# Shaping a minibinder against a putative acyltransferase

The target was a putative acyltransferase from Gammaproteobacteria, possibly a single domain of the full protein. Its binding site combined a helical face with several strands and adjoining loops.

Target sequence: MMTNLCIRRATLADAEAISHVIIQTLKEVSSKDYPDSVINEVIKSFSKEQITVKMKQRKIIVITEKNHIIGTASLEGNLVRTVFVLPNKQGKKAGSLLMHYLEEMARKESISSLTVSSSITAEGFYQKLGYSALSNEYYGEERTIIMEKKLSELP

Starting sequence of the 93-residue binder: MEEFAELFRRAREIIAALDEKDPHDPDGQEQLREAYRIFEEIEDQLRASFRGDSGSHFGEDDIGEDELREAFQSIFTKIQAFRLLRRDNNQNI

Computed backbone of the complex, before any changes:
Amino acid sequence: MMTNLCIRRATLADAEAISHVIIQTLKEVSSKDYPDSVINEVIKSFSKEQITVKMKQRKIIVITEKNHIIGTASLEGNLVRTVFVLPNKQGKKAGSLLMHYLEEMARKESISSLTVSSSITAEGFYQKLGYSALSNEYYGEERTIIMEKKLSELP
Amino acid sequence: MEEFAELFRRAREIIAALDEKDPHDPDGQEQLREAYRIFEEIEDQLRASFRGDSGSHFGEDDIGEDELREAFQSIFTKIQAFRLLRRDNNQNI
Repeated sequence: MMTNLCIRRATLADAEAISHVIIQTLKEVSSKDYPDSVINEVIKSFSKEQITVKMKQRKIIVITEKNHIIGTASLEGNLVRTVFVLPNKQGKKAGSLLMHYLEEMARKESISSLTVSSSITAEGFYQKLGYSALSNEYYGEERTIIMEKKLSELP
Repeated sequence: MEEFAELFRRAREIIAALDEKDPHDPDGQEQLREAYRIFEEIEDQLRASFRGDSGSHFGEDDIGEDELREAFQSIFTKIQAFRLLRRDNNQNI
């Protein structure tokens, strides 16, 4: 049976599934780099209820495999937010497909560029999609890389 | 030299302000940077206080080393969580 990946706007009925994707990814991946206390604090911002609140301010999309939500991404204006793909579903281009869909949504709204706050680990992913580093935000020895892709210009 | 009570008070004020904001708010970057600076100052003072000859213990009537370390860890956890929430993802996609 062929795998069928579909992308669509999220609805309120999706809030619990979106929360699960994010929390499971944080627990399985980010827990390798951060204490459990930090992860437990972060996941409070991604409860089902908090996802419903975020839907009021963001355009949230989901990617499904066989009708199961395996990833999410969102836009708040021109700002890319909350890009997560389940760990066991990485390597299937789900992240790239989500970003392409966000970029088309942005173009339809006449948004000329997208900005993302990338980790050092995710920088290569965004570079391959045509994002370029604009600046760094430093927090001690850690940094967040502010990256931008212009949508109205040829690559 | 700032006392522990003042450093913790300032850190808690910054955390409270950050809790009221969207993690991606542009003003949050400077507040988070300042919180990290205060965190490092508290850590340095804890090291100096409990490594030196003045002792690592405060008697029964004082706030103990364990209580200070727990307060420090709570602040650190909040600061770290805000840093993670400012990023658009926390994994390699």

The binder's third helix lay against the target's Val38, Glu41 and Val42, and its tail ran past the target's Arg81 and Thr82. Its second helix met the target's Tyr139. However plausible, all structures and binding effects here were computed, not measured.

Each round edited the best design so far, called the parent, and was compared with it. Edited residues are always the binder's.

## Where the third helix meets the tail

Round 1 put arginine in place of Gln73, glutamine in place of Arg86 and asparagine in place of Asp88, and the design was predicted to bind more weakly. Position 73 had no steady partner either way. The other two edits removed salt bridges to the target's Glu137 and Arg81, respectively, a plausible shared cause.

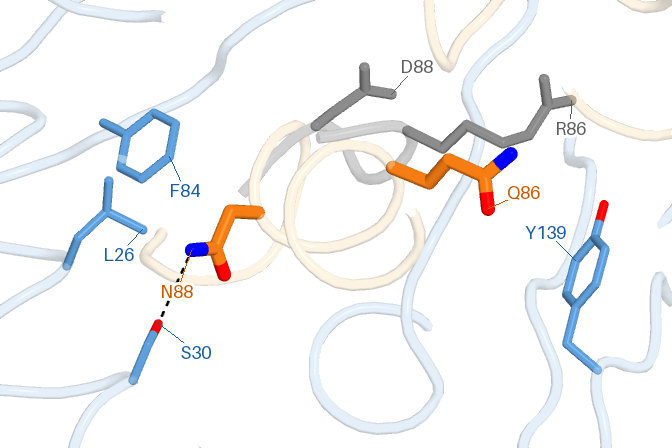
Asn88 and Gln86 (orange) and the old side chains (gray, overlaid on the new pose) near the target's Phe84 and Tyr139 (blue). Dashes in these pictures mark polar contacts in a single prediction; some don't hold up in repeat predictions, and the text doesn't count them.

With glutamine in place of Arg87, round 2 was predicted to bind more tightly and became the parent. Both side chains packed against the target's Ser119 and Thr144, but glutamine traded a hydrogen bond to Tyr34 for one to Thr144. A shorter, neutral amide apparently suited these hydroxyl-bearing neighbors.

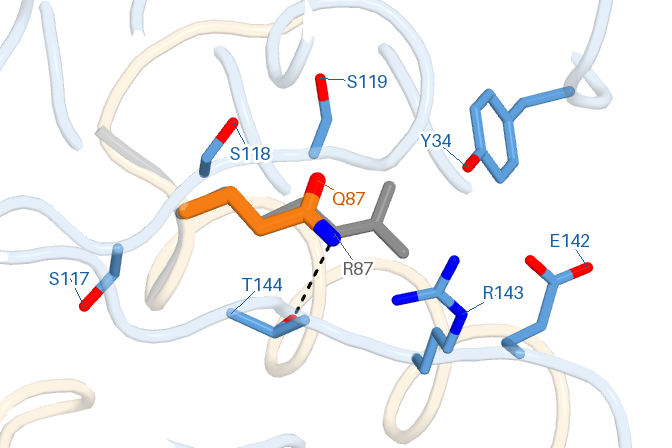
Glutamine in place of Arg87, near the target's Tyr34, Ser119 and Thr144.

Round 3, lysine in place of Arg86, gave weaker predicted binding. The salt bridge to the target's Glu137 survived, though the binder's Gln29 lost its packing on Glu137 and Tyr139. Charge alone seemed insufficient, and arginine's broad guanidinium group may have mattered.

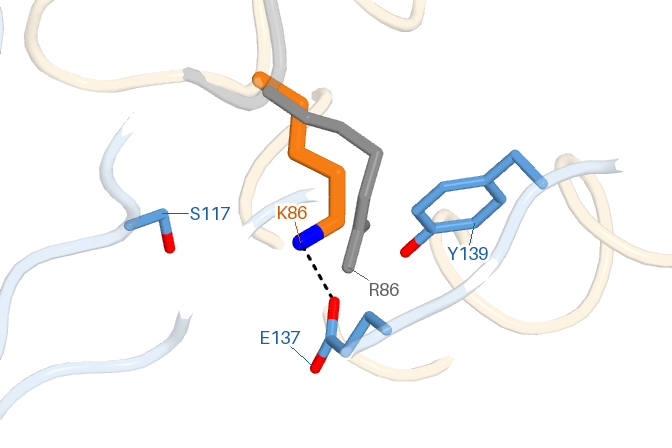
Lysine in place of Arg86, with the target's Ser117, Glu137 and Tyr139.

Round 4 combined glutamate in place of Asp27, lysine in place of Arg86 and leucine in place of Gln91, and was also predicted to bind more weakly. Position 27 stayed clear of the target, while Leu91 gained nonpolar contact with the target's Val83 and Phe125. Lys86, already unfavorable alone, was the likeliest cause.

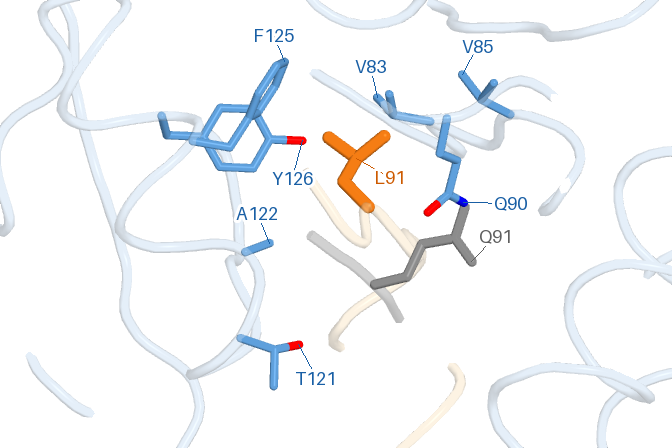
Leucine in place of Gln91, near the target's Val83 and Phe125.

## The second helix and the tail

Aspartate in place of Gln29 left predicted binding about the same in round 5, so the parent stayed. Glutamine had packed on the target's Glu137 and Tyr139. Aspartate hydrogen-bonded to Tyr139 but brought its negative charge near Glu137, and these effects perhaps cancelled.

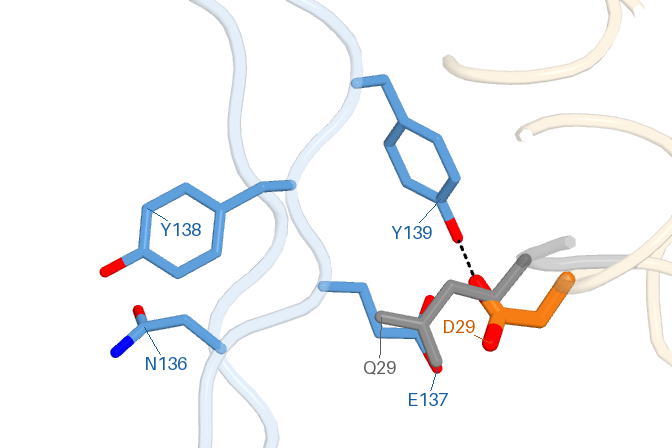
Aspartate in place of Gln29, beside the target's Glu137 and Tyr139.

Round 6 brought phenylalanine in place of Gln80 and glutamate in place of both Asp88 and Asn89, and predicted binding weakened. Phe80 kept the packing on the target's Tyr34 and Val38. Glu88 formed a salt bridge with the target's Arg58 instead of Arg81 and lost backbone bonds to Val83 and Ser117. Glu89 exchanged contact with the target's Tyr126 for a hydrogen bond to Ser119. The tail's rearrangement may have been costly, but no edit was isolated.

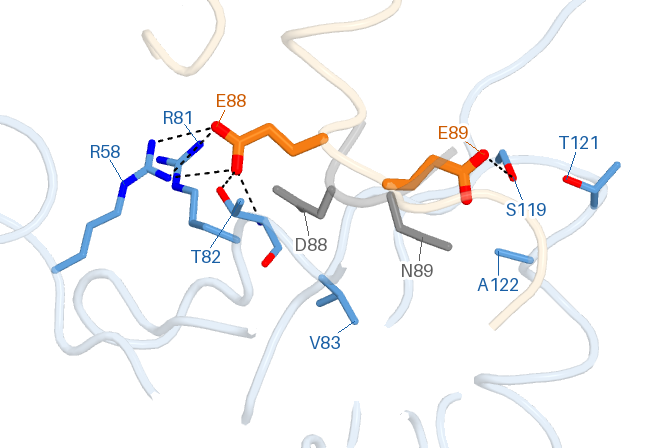
Glutamate in place of Asp88 and Asn89, near the target's Arg58, Arg81 and Ser119.

In round 7, valine in place of Arg33 made no appreciable difference to predicted binding and was not kept. Both residues only grazed the target near Tyr138, so there was probably little to lose.

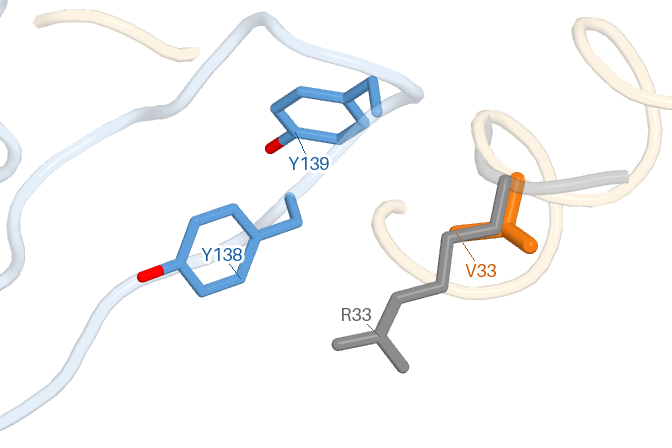
Valine in place of Arg33, near the target's Tyr138 and Tyr139.

Round 8 introduced proline in place of Gln29, glycine in place of Asp88, glutamate in place of Asn89 and valine in place of Ile93, and was predicted to bind more weakly. Pro29 kept its partners, and Glu89 added hydrogen bonds to the target's Ser118 and Ser119. However, Gly88 lost the salt bridge to the target's Arg81, and Val93 no longer reached Val83 and Phe125. Glycine may also have loosened the tail.

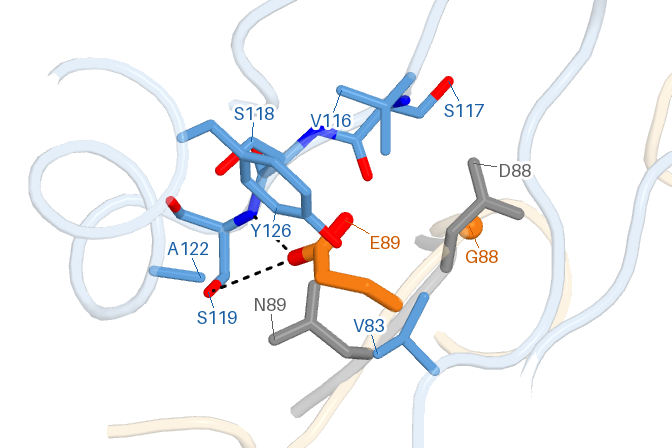
Glutamate in place of Asn89 and glycine in place of Asp88, near the target's Ser117, Ser118 and Ser119.

## The third helix and its surroundings

With asparagine in place of Gln80, phenylalanine in place of Leu85 and serine in place of Arg86, round 9 was predicted to bind far more weakly. Asn80 kept its contacts. The bulkier Phe85 still met the target's Ser45 and Phe46 but left Val42 for Lys54, and Ser86 lost the salt bridge to Glu137. Either change could have contributed.

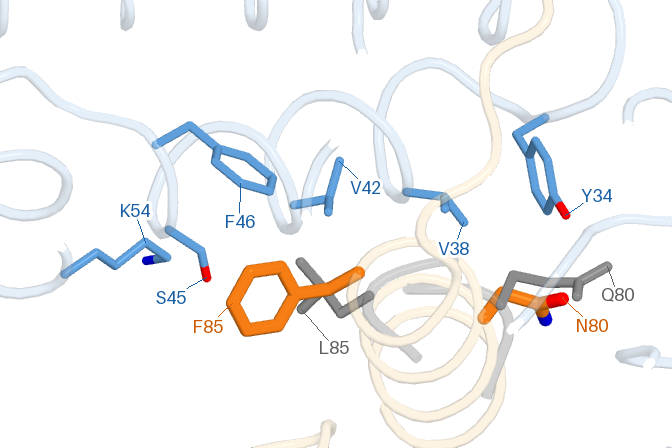
Phenylalanine in place of Leu85 and asparagine in place of Gln80, against the target's Val38, Val42 and Phe46.

Round 10 tested leucine in place of Asp88 alone, and predicted binding fell. Aspartate had paired with the target's Arg81 and made backbone hydrogen bonds to Thr82, Val83 and Ser117. Leucine instead packed on the target's Phe46 and Phe84, which apparently could not replace that polar network.

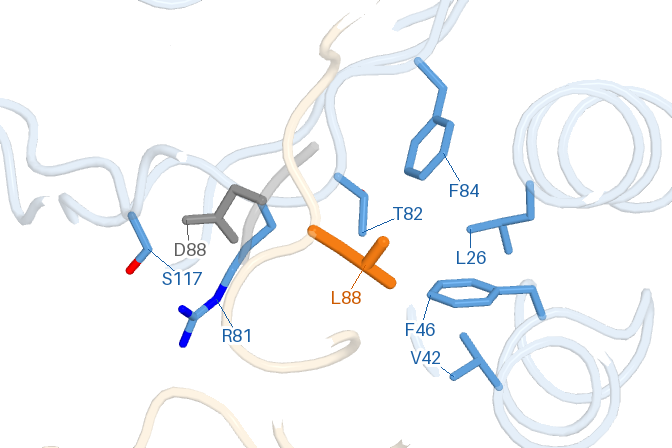
Leucine in place of Asp88, among the target's Phe46, Arg81 and Phe84.

Round 11 placed phenylalanine in place of Gly28, methionine in place of Phe76 and leucine in place of Arg83; the design was predicted to bind more tightly and became the parent. Position 28 made no steady contact, and Met76 gave up the target's Pro35. Leu83 kept packing on the target's Tyr139 and Glu142, but lost arginine's salt bridge to Glu142 and hydrogen bond to Tyr34. Elsewhere, the binder's Asp22 gained a salt bridge to the target's Arg81. Replacing glycine might have steadied the second helix, but the contacts did not clearly explain the gain.

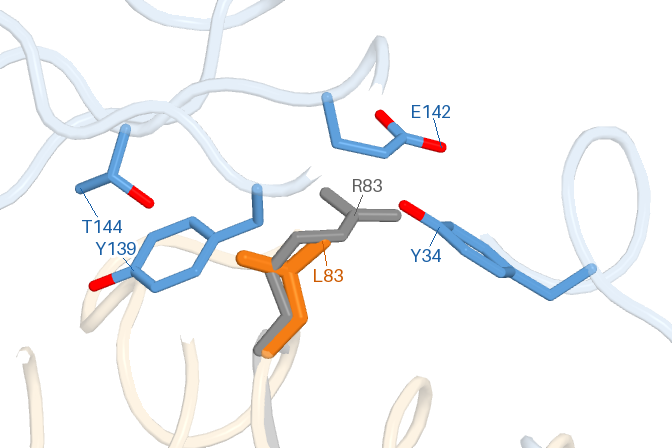
Leucine in place of Arg83, beside the target's Tyr34, Tyr139 and Glu142.

Predicted binding was essentially unchanged in round 12, with isoleucine in place of Leu84, glutamate in place of Asn89 and leucine in place of Gln91. Ile84 preserved packing on the target's Tyr34 and Val42. Glu89 hydrogen-bonded to the target's Ser119 rather than Tyr126, and Leu91 moved from Thr25 to Val83 and Phe125. These looked like even trades, and the parent remained.

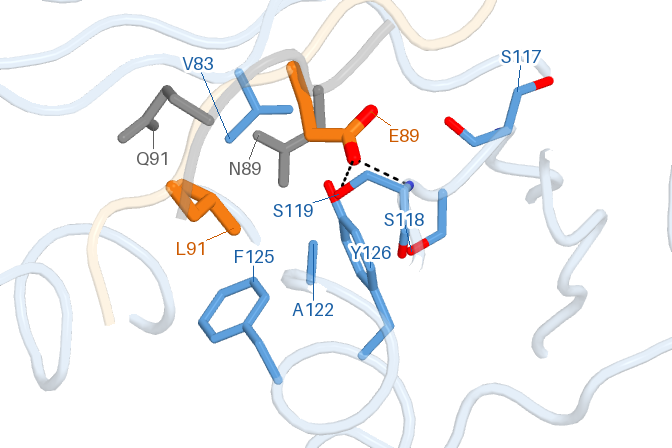
Glutamate in place of Asn89 and leucine in place of Gln91, near the target's Val83, Ser119 and Phe125.

## The loop before the second helix, and the tail

Round 13 had glutamate in place of His24, asparagine in place of both Gln29 and Leu83, and isoleucine in place of Asn90, and was predicted to bind more weakly. Glu24 lost hydrogen bonds to the target's Arg81 and Ser117 and sat near Glu76, where repulsion was likely. Asn29 only brushed the target, Asn83 hydrogen-bonded to its Glu142, and Ile90 shifted from its Phe84 to Val83 and Phe125. The binder's Asp22 and Arg86 also lost their salt bridges, leaving several possible causes.

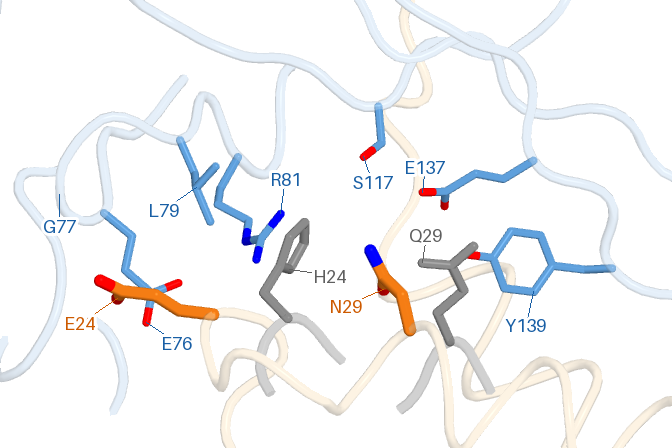
Glutamate in place of His24 and asparagine in place of Gln29, near the target's Glu76, Arg81 and Glu137.

Methionine in place of Asp22, alanine in place of Glu40, asparagine in place of Lys78 and aspartate in place of Asn89 gave far weaker predicted binding in round 14. The complex could not be modelled reliably, so the new contacts were unknown. In the parent, Glu40 had scarcely met the target, and Asn89 had hydrogen-bonded to its Tyr126. Asp22 and Lys78 had formed salt bridges with the target's Arg81 and Glu41, and removing both may have mattered.

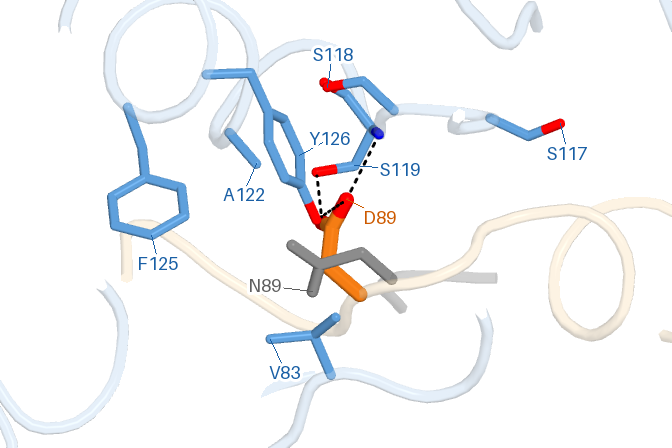
Aspartate in place of Asn89, with the target's Val83, Ser119 and Tyr126.

Round 15 used phenylalanine in place of both Gln80 and Gln91, glutamate in place of Asn89 and glutamine in place of Ile93. It was predicted to bind more tightly and became the parent. Phe80 kept contact with the target's Val38 but not Tyr34, and Glu89 hydrogen-bonded to its Ser119. Phe91 and Gln93 lost their predecessors' packing on the target's Thr25 and Phe125. These contacts offered no clear explanation, and Phe80 and Glu89 had also appeared in the unfavorable round 6.

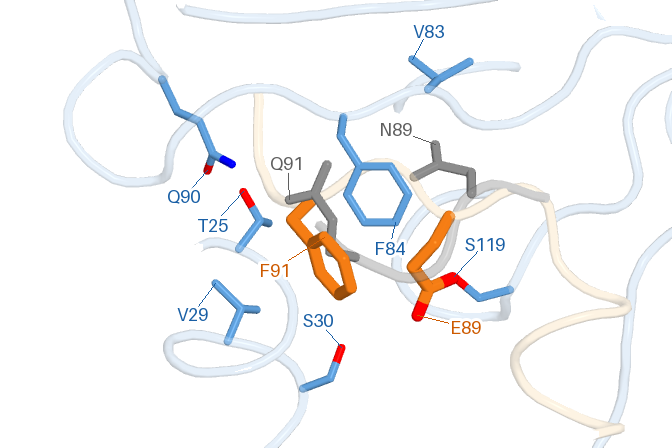
Glutamate in place of Asn89 and phenylalanine in place of Gln91, near the target's Val29, Ser30 and Ser119.

In round 16, glutamate in place of Asp88 was predicted to bind about as well as the parent and was not adopted. Glutamate formed salt bridges with the target's Arg58 and Arg81, while backbone bonding moved from Ser117 to Thr82 and Val83. Either acid seemed acceptable in this setting.

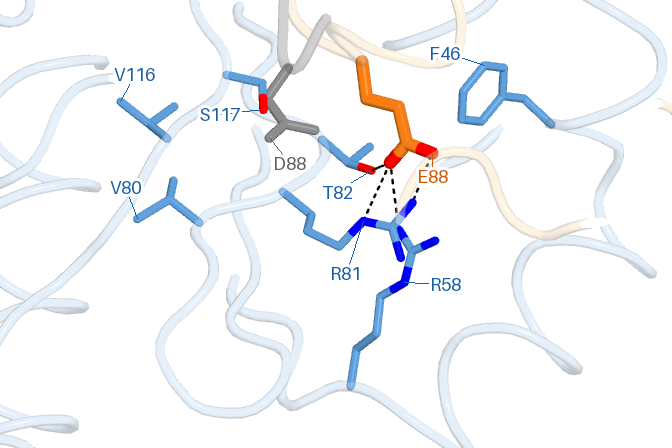
Glutamate in place of Asp88, near the target's Arg58, Arg81 and Thr82.

## The whole interface

The best design came from round 15 and carried the edits of rounds 2, 11 and 15. It was predicted to bind far more tightly than the starting design, with a confidently modelled interface.

Its sequence: MEEFAELFRRAREIIAALDEKDPHDPDFQEQLREAYRIFEEIEDQLRASFRGDSGSHFGEDDIGEDELREAFQSIMTKIFAFLLLRQDENFNQ

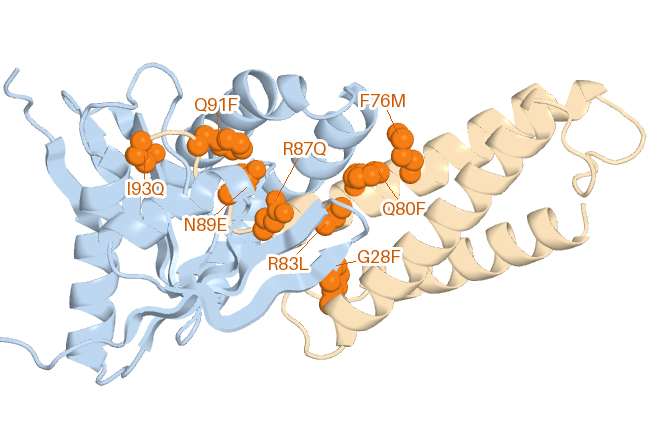
The final complex, with the target pale blue, the binder pale orange and side chains that differ from the start as orange spheres.

The predictions favored two features supported by single edits: glutamine at binder position 87, bonding to the target's Thr144, and arginine at 86, facing its Glu137. They also favored an acid at binder position 88, near the target's Arg81.

Less directly, they favored nonpolar side chains at binder positions 80, 84 and 85 against the target's Val38, Tyr34, Val42 and Phe46, with Leu32, Tyr36 and Leu83 packing on its Tyr139. The binder's Asp22, His24 and Lys78 were changed only in unfavorable combinations and seemed worth keeping, whereas positions 29 and 33 tolerated the single edits tried.

The predictions argued against replacing Arg86, even with lysine, and against an uncharged residue at 88. More tentatively, they disfavored a bulky ring at binder position 85 and another acid beside the target's Glu76.